Designing an antibody Fv against an Arachis DUF7054 domain-containing protein

The surface that the binder covers on this target, a DUF7054 domain-containing protein from Arachis, is a patch of strands and neighbouring loops. One loop displays a proline, a phenylalanine and a leucine, while charged and polar side chains lie elsewhere across the patch. The sequence used here may be a single domain of the protein.

Target sequence: MGGSVSSPGGSLKKSECGVGPTKMLLKVTVENSLGAIQVLMRPEDTVADLIKAVLSIYAYEKRRPPLKDTPPHSYDLHYSPFTLQSLNPNDKLKNLGSRNFFLCSRPPTF

Starting Fv: VH: EVQLVESGGGLVQPGGSLRLSCAASEFTFSKYAMSWVRQAPGKGLEWVSVIIGRDRTNYADSVKGRFTISRDNSKNTLYLQMNSLRAEDTGVYYCARMGGREGDYWGQGTLVTVSS VL: DIQMTQSPSSLSASVGDRVTITCQASQDIFDNLNWYQQKPGKAPKLLIFDANNLQTGVPSRFSASGSGTDFTFTISSLQPEDIATYYCHQYGSFPWTFGQGTRLEIK

Modelled complex:
Amino acid sequence: MGGSVSSPGGSLKKSECGVGPTKMLLKVTVENSLGAIQVLMRPEDTVADLIKAVLSIYAYEKRRPPLKDTPPHSYDLHYSPFTLQSLNPNDKLKNLGSRNFFLCSRPPTF
Amino acid sequence: EVQLVESGGGLVQPGGSLRLSCAASEFTFSKYAMSWVRQAPGKGLEWVSVIIGRDRTNYADSVKGRFTISRDNSKNTLYLQMNSLRAEDTGVYYCARMGGREGDYWGQGTLVTVSS
Amino acid sequence: DIQMTQSPSSLSASVGDRVTITCQASQDIFDNLNWYQQKPGKAPKLLIFDANNLQTGVPSRFSASGSGTDFTFTISSLQPEDIATYYCHQYGSFPWTFGQGTRLEIK
């Protein structure tokens, strides 16, 4: 796999398949904020789990601008800011093929 | 192939208004963020604005409050309404579908000249 | 706002030379950076996306690296058709910003 899917530290010994050894380091850029949020997640966690974790870290670190309403369902995760297609909240992180994401407010439903 | 064609540029006096249009074809317009990028004569590129989806917008500080980006997905058309124009708004305005993985497309540009 | 500072502002090199352009972000933008080429009288063209990915159809002599705040763009063997102005562009935070550009000429 390319560098985008590699684990930190490169020296990890792999165990038997299905007993995955460690967490994934992900970086998420929150729309309208400075700097990425780095978060450790399990490969089996979902997109929804990641959104919740990022919002929690954002609030805990008192990132600017403050988010007024932070329920996970108010946000979508994207691979990039250039397309409106968001990731499925139920997809597992191990299957996404990226370690870098954007967190954006969900567009109004019409 | 993706095509973006700007129109509506021209000569306008300071304080005036102008509306730029960008006709898009050969892609599903409603699925993409769309940007305006300008370039003053002999100068670098300056991102002006983006519209994401129906109405999520962001602007460069230099144009905030004076310019309004909008789109009509039924007509595959992007707009830039420019009010209270200043001499420093002079330049070529590009319509762009900025991107990476799926490619990046720009129009030919339309010239806006703000002069007495 | 994130300022993008390119170095050098202009550069003159010979055909076959290795050319390196750097871009520094005033704050961490991770890999949210693209590199553009603009030839005189033309719209910009994307060469490198997401800091280090070569766009389809772009010659392999172009490459880039970096993450966070420090980014490097390289032409491994300069060709006459590479005369252009090169820009970095960050999309990690609004407002999106370009570097001031690097004008590349052939000696």
């Amino acid at each position: 796999m390319g560098g985008s899917v590699s684990s930190p530290g490169g020296s990890l010994k792999k165990s038997e398949c299905g007993v995955g050894p460690t967490k994934m380091l992900l970086k998420v850029t929150v729309e309208n904020s400075l700097g990425a949020i780095q978060v450790l997640m399990r490969p089996e966690d979902t997109v929804a789990d990641l959104i919740k974790a990022v919002l929690s870290i954002y609030a805990y670190e008192k990132r600017r601008p403050p988010l007024k309403d932070t329920p996970p369902h108010s946000y979508d995760l994207h691979y990039s800011p250039f397309t409106l297609q968001s990731l499925n909240p139920n997809d597992k992180l191990k299957n996404l093929g990226s370690r870098n994401f954007f967190l954006c407010s969900r567009p109004p439903t019409f | 192939e993706v095509q973006l064609v700007e129109s509506g540029g021209g000569l306008v006096q300071p304080g005036g208004s102008l509306r730029l249009s960008c006709a898009a074809s050969e892609f599903t317009f409603s699925k993409y963020a769309m940007s305006w990028v300008r370039q003053a004569p002999g100068k670098g590129l300056e991102w002006v604005s983006v519209i994401i989806g129906r109405d999520r917008t962001n602007y460069a500080d230099s144009v905030k409050g004076r310019f309004t980006i909008s789109r009509d997905n039924s007509k595959n058309t992007l707009y830039l309404q420019m009010n209270s124009l200043r001499a420093e708004d002079t330049g070529v305005y590009y319509c762009a579908r900025m991107g990476g993985r799926e490619g990046d497309y720009w129009g030919q540009g339309t010239l806006v000249t703000v002069s007495s | 706002d994130i300022q993008m500072t390119q170095s050098p502002s202009s550069l003159s090199a010979s055909v076959g030379d290795r050319v390196t352009i750097t871009c520094q972000a005033s704050q961490d933008i991770f890999d949210n950076l693209n590199w553009y080429q603009q030839k005189p009288g033309k719209a910009p063209k994307l060469l490198i996306f997401d800091a280090n990915n070569l766009q389809t159809g772009v010659p392999s002599r172009f490459s880039a690296s970096g993450s966070g705040t420090d980014f490097t763009f390289t032409i491994s063997s300069l060709q006459p058709e590479d005369i252009a102005t090169y820009y970095c562009h960050q999309y990690g935070s609004f407002p999106w910003t370009f570097g001031q550009g690097t004008r590349l000429e052939i000696k």

Every structure and outcome below is computed rather than measured, so each statement about binding is a prediction drawn from a modelled interface. Binder residues are marked heavy or light, and numbering runs sequentially along each chain. Each candidate is made from the best design so far, called the template, and is compared with it.

At the start, heavy Ala33 and Met98 and light Tyr91 and Trp96 gather around target Phe82, and the two light-chain rings also meet target Pro81. The backbones of heavy Lys31 and Ala33 hydrogen bond to the backbone of the same loop. Elsewhere, heavy Arg56 forms a salt bridge with target Glu31, light Phe30 rests on target Lys27 and Ala36, and light Asn32 hydrogen bonds to target Thr29.

Candidate 1. With threonine in place of heavy Gly53, glycine in place of light Ser93 and phenylalanine in place of light Trp96, predicted binding is weaker. In the template, the first two positions only graze the target, whereas light Trp96, in CDR-L3, lies against target Pro81 and Phe82. A smaller ring may cover that pair less well, but the candidate cannot be placed reliably on the target, so this is conjecture. The starting design remains the template.

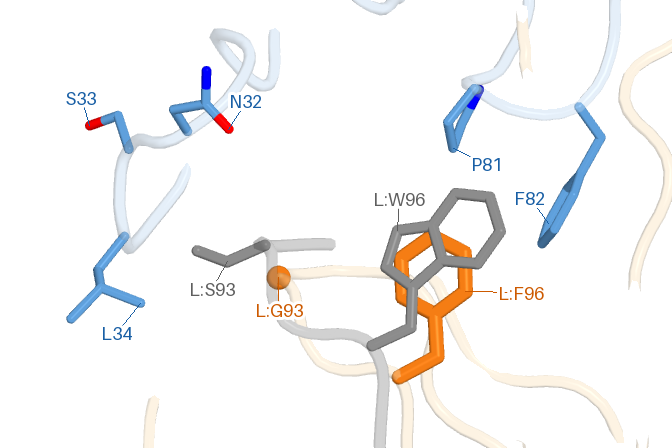
Phenylalanine in place of light Trp96 and glycine in place of light Ser93, with old side chains gray, new ones orange, and target residues, including Leu34, Pro81 and Phe82, blue. Throughout, dashed lines are the polar contacts of just the one model drawn; some don't hold up in repeat predictions, and the text doesn't count them.

Candidate 2. Isoleucine in place of light Asn34, isoleucine in place of light Tyr91 and lysine in place of light Phe94 give weaker predicted binding. Of the original residues, only light Tyr91 makes substantial contact, setting its ring against target Pro81 and Phe82. A branched aliphatic side chain plausibly makes a poor substitute for that flat face, although there is no dependable model of the new complex. The mutations are dropped.

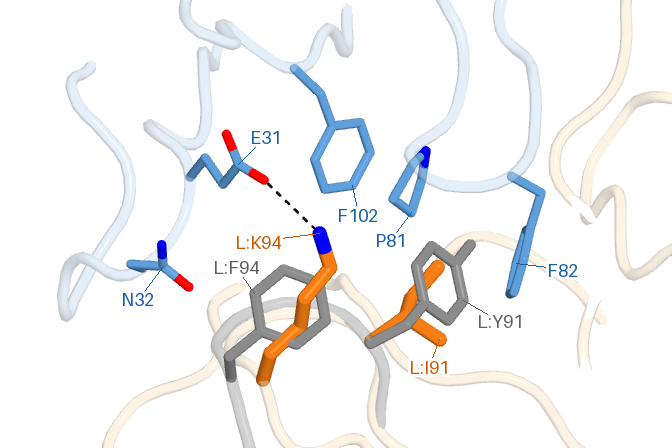
Isoleucine in place of light Tyr91 and lysine in place of light Phe94, with target Pro81, Phe82 and Phe102.

Candidate 3. Glycine goes in place of both heavy Arg54 and heavy Asp55, with tryptophan in place of light Tyr91, and predicted binding is about the same. The tryptophan keeps the tyrosine's contacts with target Pro81 and Phe82. In CDR-H2, position 54 gives up its contact with target Phe110, and position 55 has no steady partner before or after. A hydrogen bond from the heavy Lys31 backbone to target Thr83 also goes. The effects may be small or may cancel, and the template stays.

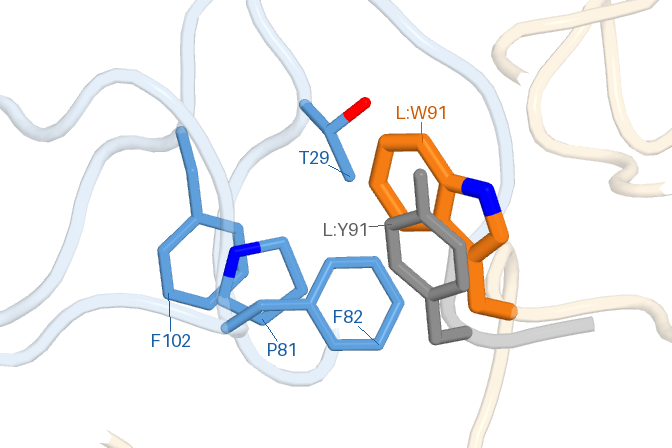
Tryptophan in place of light Tyr91, with target Thr29, Pro81, Phe82 and Phe102.

Candidate 4. Serine in place of heavy Tyr32, tyrosine in place of heavy Arg56 and proline in place of light Phe30 make predicted binding weaker. Tyrosine cannot reproduce the arginine's salt bridge to target Glu31, and proline lacks the aromatic ring that lies on target Lys27 and Ala36. Either loss could matter, but the candidate's position on the target is too uncertain to tell. Nothing is carried forward.

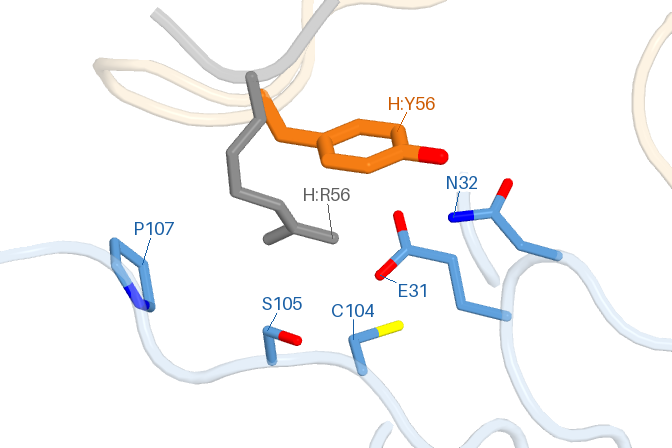
Tyrosine in place of heavy Arg56, laid onto the template's pose, with target Glu31, Cys104 and Ser105.

Candidate 5. With alanine in place of heavy Gly53, predicted binding is stronger. The glycine in CDR-H2 hardly reaches target Leu84, while the alanine's methyl group sits against it. Nearby, heavy Ile52 gains contact with target Phe102, and heavy Arg54 forms a salt bridge with target Asp76, though it also approaches the like-charged target Arg106. The heavy Lys31 bond to target Thr83 is lost. The methyl may both fill a small gap and restrain a flexible loop. This candidate becomes the template.

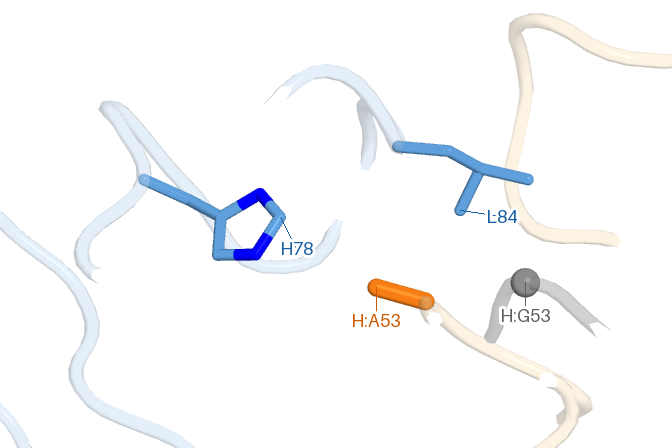
Alanine in place of heavy Gly53, with the old binder laid onto the new pose beside target His78 and Leu84.

Candidate 6. Aspartate in place of heavy Lys31, glycine in place of heavy Arg54 and histidine in place of heavy Asn58 yield stronger predicted binding. In CDR-H1, the aspartate retains the backbone bond to target Leu84 and adds a hydrogen bond and packing with target Gln85. The histidine preserves a hydrogen bond to target Glu31 and now also leans against that residue. Removing the arginine sacrifices its salt bridge and packing but may relieve repulsion from target Arg106, and heavy Ala53 loses its close fit on target Leu84. The gain cannot be assigned to one mutation, and all three enter the template.

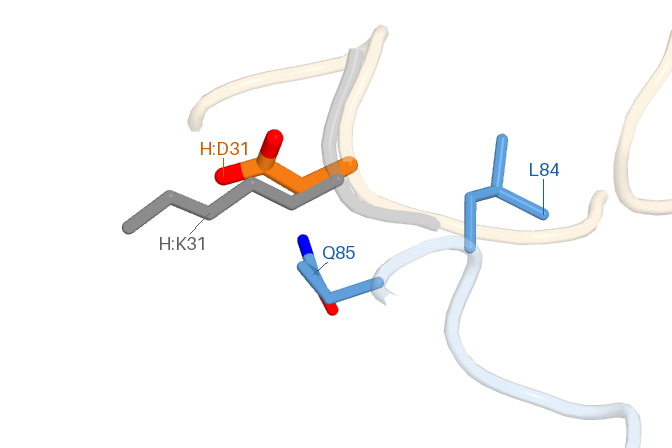
Aspartate in place of heavy Lys31, with target Leu84 and Gln85.

Candidate 7. Threonine in place of heavy His58 makes predicted binding far weaker. The histidine both hydrogen bonds to target Glu31 and lies against it, while threonine makes no lasting contact. Heavy Ile52 and light Phe94 also lose their packing against target Phe102. A short, branched side chain probably cannot reach the glutamate, and the histidine may also help to position its neighbours. The template keeps histidine.

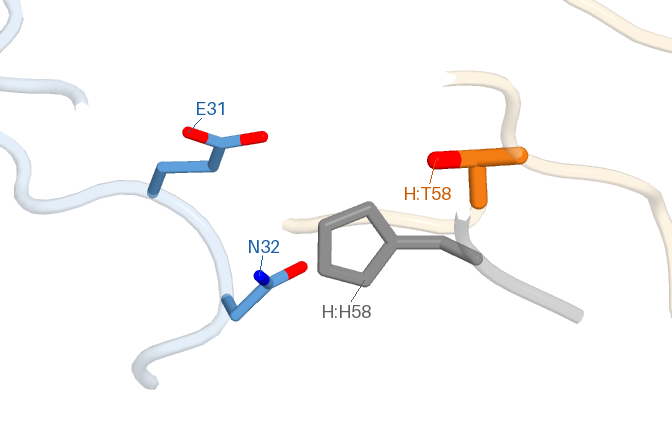
Threonine in place of heavy His58, with target Glu31 and Asn32.

Candidate 8. The mutations are phenylalanine in place of heavy Ser30, isoleucine in place of heavy Gly54 and leucine in place of light Phe30, and predicted binding is much weaker. Neither new heavy-chain side chain finds a surface to settle on. The leucine still meets target Lys27 and Ala36 but misses target Gln38, which the template's ring reaches. Heavy Tyr32 and Ile52 lose their packing on target Thr83 and Phe102, respectively, although the heavy Asp31 backbone gains a bond to target Thr83. Added bulk may be disturbing the heavy-chain loops, and the template is retained.

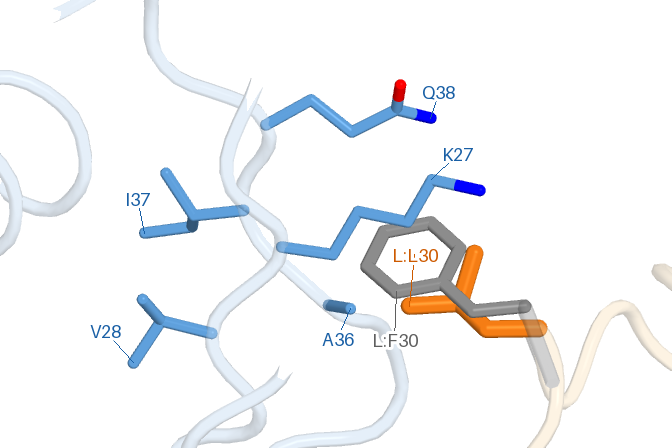
Leucine in place of light Phe30, with target Lys27, Ala36 and Gln38.

Candidate 9. With tyrosine in place of light Phe30, glycine in place of light Tyr91 and glutamine in place of light Phe94, predicted binding is far weaker. CDR-L3 loses two rings at once, one that covers target Pro81 and Phe82 in the template and one that meets target Phe102. Losing so much nonpolar surface is a likely cause, though no trustworthy pose is available to confirm it. The template is unchanged.

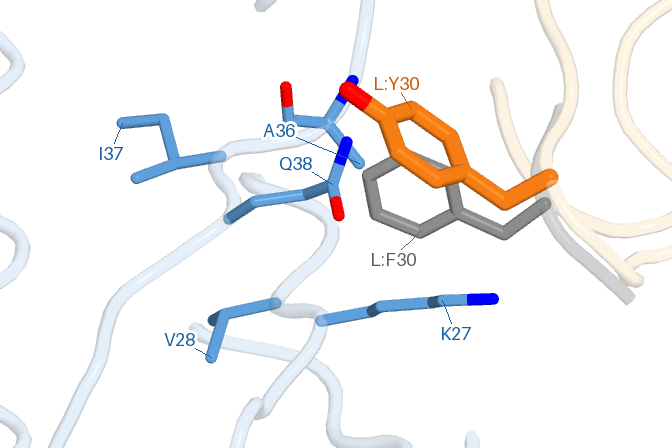
Tyrosine in place of light Phe30, laid onto the template's pose, with target Lys27, Ala36 and Gln38.

Candidate 10. Alanine in place of heavy Gly99, glutamate in place of light Asp31 and threonine in place of light Ser93 lead to weaker predicted binding. The alanine and threonine skim the target much as their predecessors do. The glutamate keeps the negative charge in CDR-L1 but not the salt bridge to target Lys27, a reminder that geometry matters as well as charge. Heavy Asp31 also loses its contacts with target Gln85. Either loss may contribute, and the mutations are discarded.

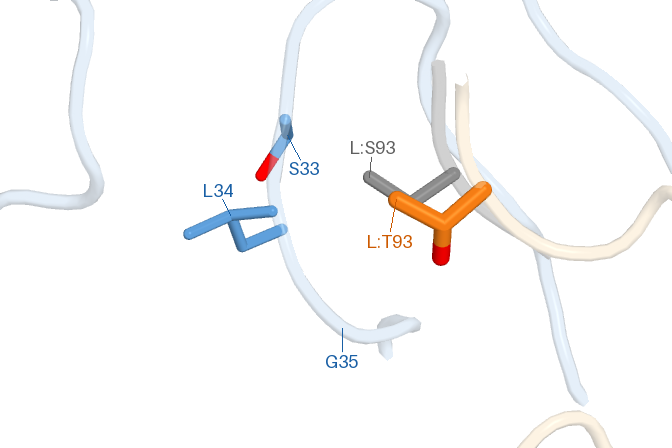
Threonine in place of light Ser93, with target Ser33, Leu34 and Gly35.

Candidate 11. Arginine goes in place of both heavy Asp31 and heavy Gly54, with serine in place of heavy His58, and predicted binding comes out weaker. Heavy Arg31 holds the backbone bond to target Leu84 but does not engage target Gln85. Heavy Arg54 again pairs with target Asp76 while sitting close to target Arg106. Serine, like threonine in candidate 7, loses touch with target Glu31, which makes it a reasonable suspect. The template stands.

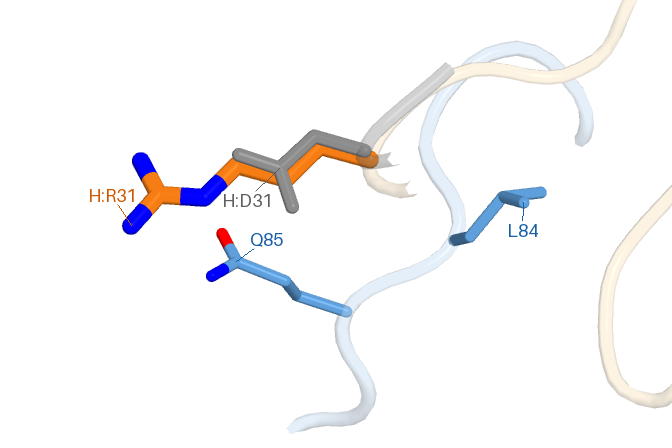
Arginine in place of heavy Asp31, with target Leu84 and Gln85.

Candidate 12. Aspartate in place of heavy Glu102, threonine in place of light Asp31 and tryptophan in place of light Tyr91 make predicted binding stronger. The larger ring spans target Ser80 as well as Pro81 and Phe82. Heavy Arg56 gains packing against target Ser105, and light Asn32 gains a hydrogen bond to target Asn100. Meanwhile, the shorter acid in CDR-H3 only brushes target Thr83, and the salt bridge to target Lys27 disappears, so that bridge appears dispensable here. Broader aromatic coverage could explain the gain, but the same tryptophan is part of candidate 3, which shows no net change, and it is never tested alone. All three mutations join the template.

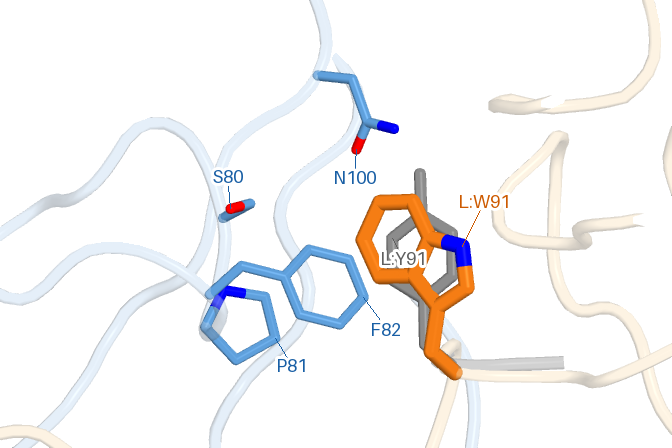
Tryptophan in place of light Tyr91, with target Ser80, Pro81, Phe82 and Asn100.

Candidate 13. Alanine in place of light Gly92 leaves predicted binding essentially unchanged. Either residue makes only glancing contact with target Thr29, and light Asn32 loses its hydrogen bond to that threonine. Unlike the methyl added in candidate 5, this one finds no new packing, and the template keeps glycine.

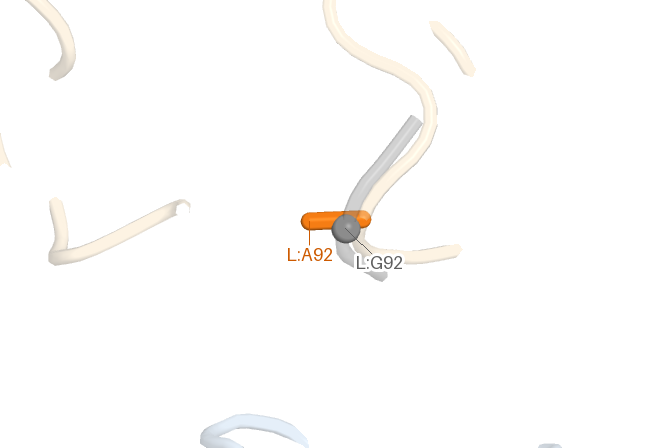
Alanine in place of light Gly92, with no target residue near enough to be drawn.

Candidate 14. With phenylalanine in place of heavy Ala53, predicted binding is weaker. The template's alanine lightly touches target His78 and Leu84, whereas the ring presses on both and on target Asp76 and Cys104. Heavy Arg56, however, loses its packing against target Ser105. More contact need not help: the ring may displace CDR-H2 or shield a charged aspartate from water. Alanine stays in the template.

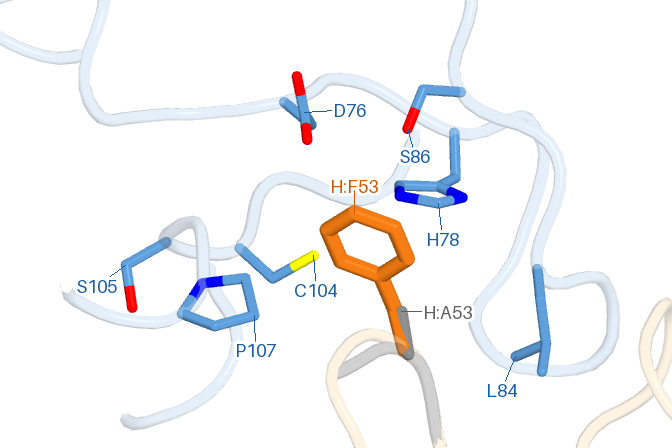
Phenylalanine in place of heavy Ala53, with target Asp76, His78, Leu84 and Cys104.

Candidate 15. Glutamine in place of heavy Arg56 results in weaker predicted binding. Glutamine hydrogen bonds to target Glu31 and keeps the bond to the backbone of target Ser105. It lacks the arginine's salt bridge and its packing along target Glu31, Cys104 and Ser105, which suggests that charge and length both count at this position. The template keeps arginine.

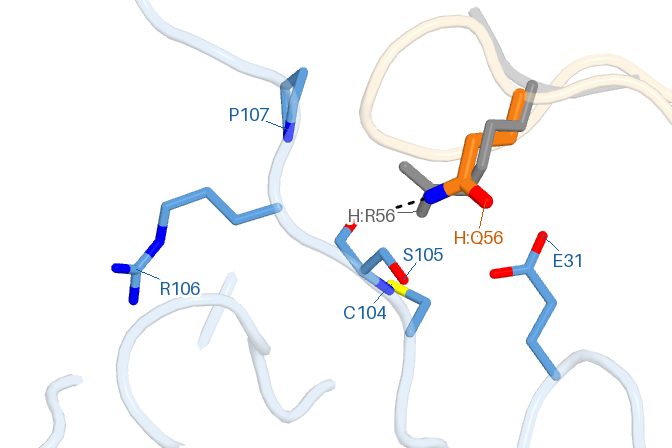
Glutamine in place of heavy Arg56, with target Glu31, Cys104 and Ser105.

The best design overall is candidate 12, with a confidently modelled interface and far stronger predicted binding than the start. It carries heavy Asp31, Ala53, Gly54, His58 and Asp102, together with light Thr31 and Trp91.

Final Fv: VH: EVQLVESGGGLVQPGGSLRLSCAASEFTFSDYAMSWVRQAPGKGLEWVSVIIAGDRTHYADSVKGRFTISRDNSKNTLYLQMNSLRAEDTGVYYCARMGGRDGDYWGQGTLVTVSS VL: DIQMTQSPSSLSASVGDRVTITCQASQDIFTNLNWYQQKPGKAPKLLIFDANNLQTGVPSRFSASGSGTDFTFTISSLQPEDIATYYCHQWGSFPWTFGQGTRLEIK

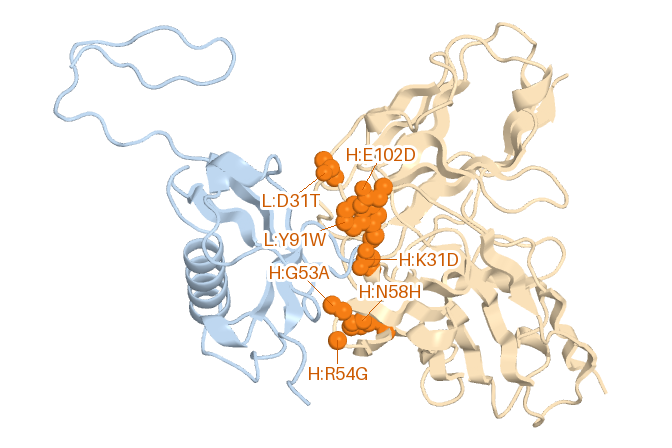
The whole final complex, with the target pale blue, the binder pale orange and the side chains that differ from the start as orange spheres.

Against this target, the predictions favor a nonpolar enclosure for target Pro81 and Phe82, built from large aromatic rings at light 91 and 96 alongside heavy Ala33 and Met98. Backbone hydrogen bonds from heavy 31 and 33 hold the same loop. Heavy Ile52 and light Phe94 cover target Phe102, light Phe30 lies on target Lys27, and light Asn32 supplies hydrogen bonds to target Thr29 and Asn100.

The clearest preferences come from single mutations in CDR-H2. Around target Glu31, the predictions favor a long, positive arginine at heavy 56 and a histidine that both bonds and packs at heavy 58, while heavy 53 does better with alanine than with glycine or phenylalanine. They argue against a short side chain at heavy 58, a neutral one at heavy 56 and a large ring at heavy 53. Less certainly, because those mutations come in groups, they also discourage bulk at heavy 54 and the removal of aromatic rings from the light-chain loops.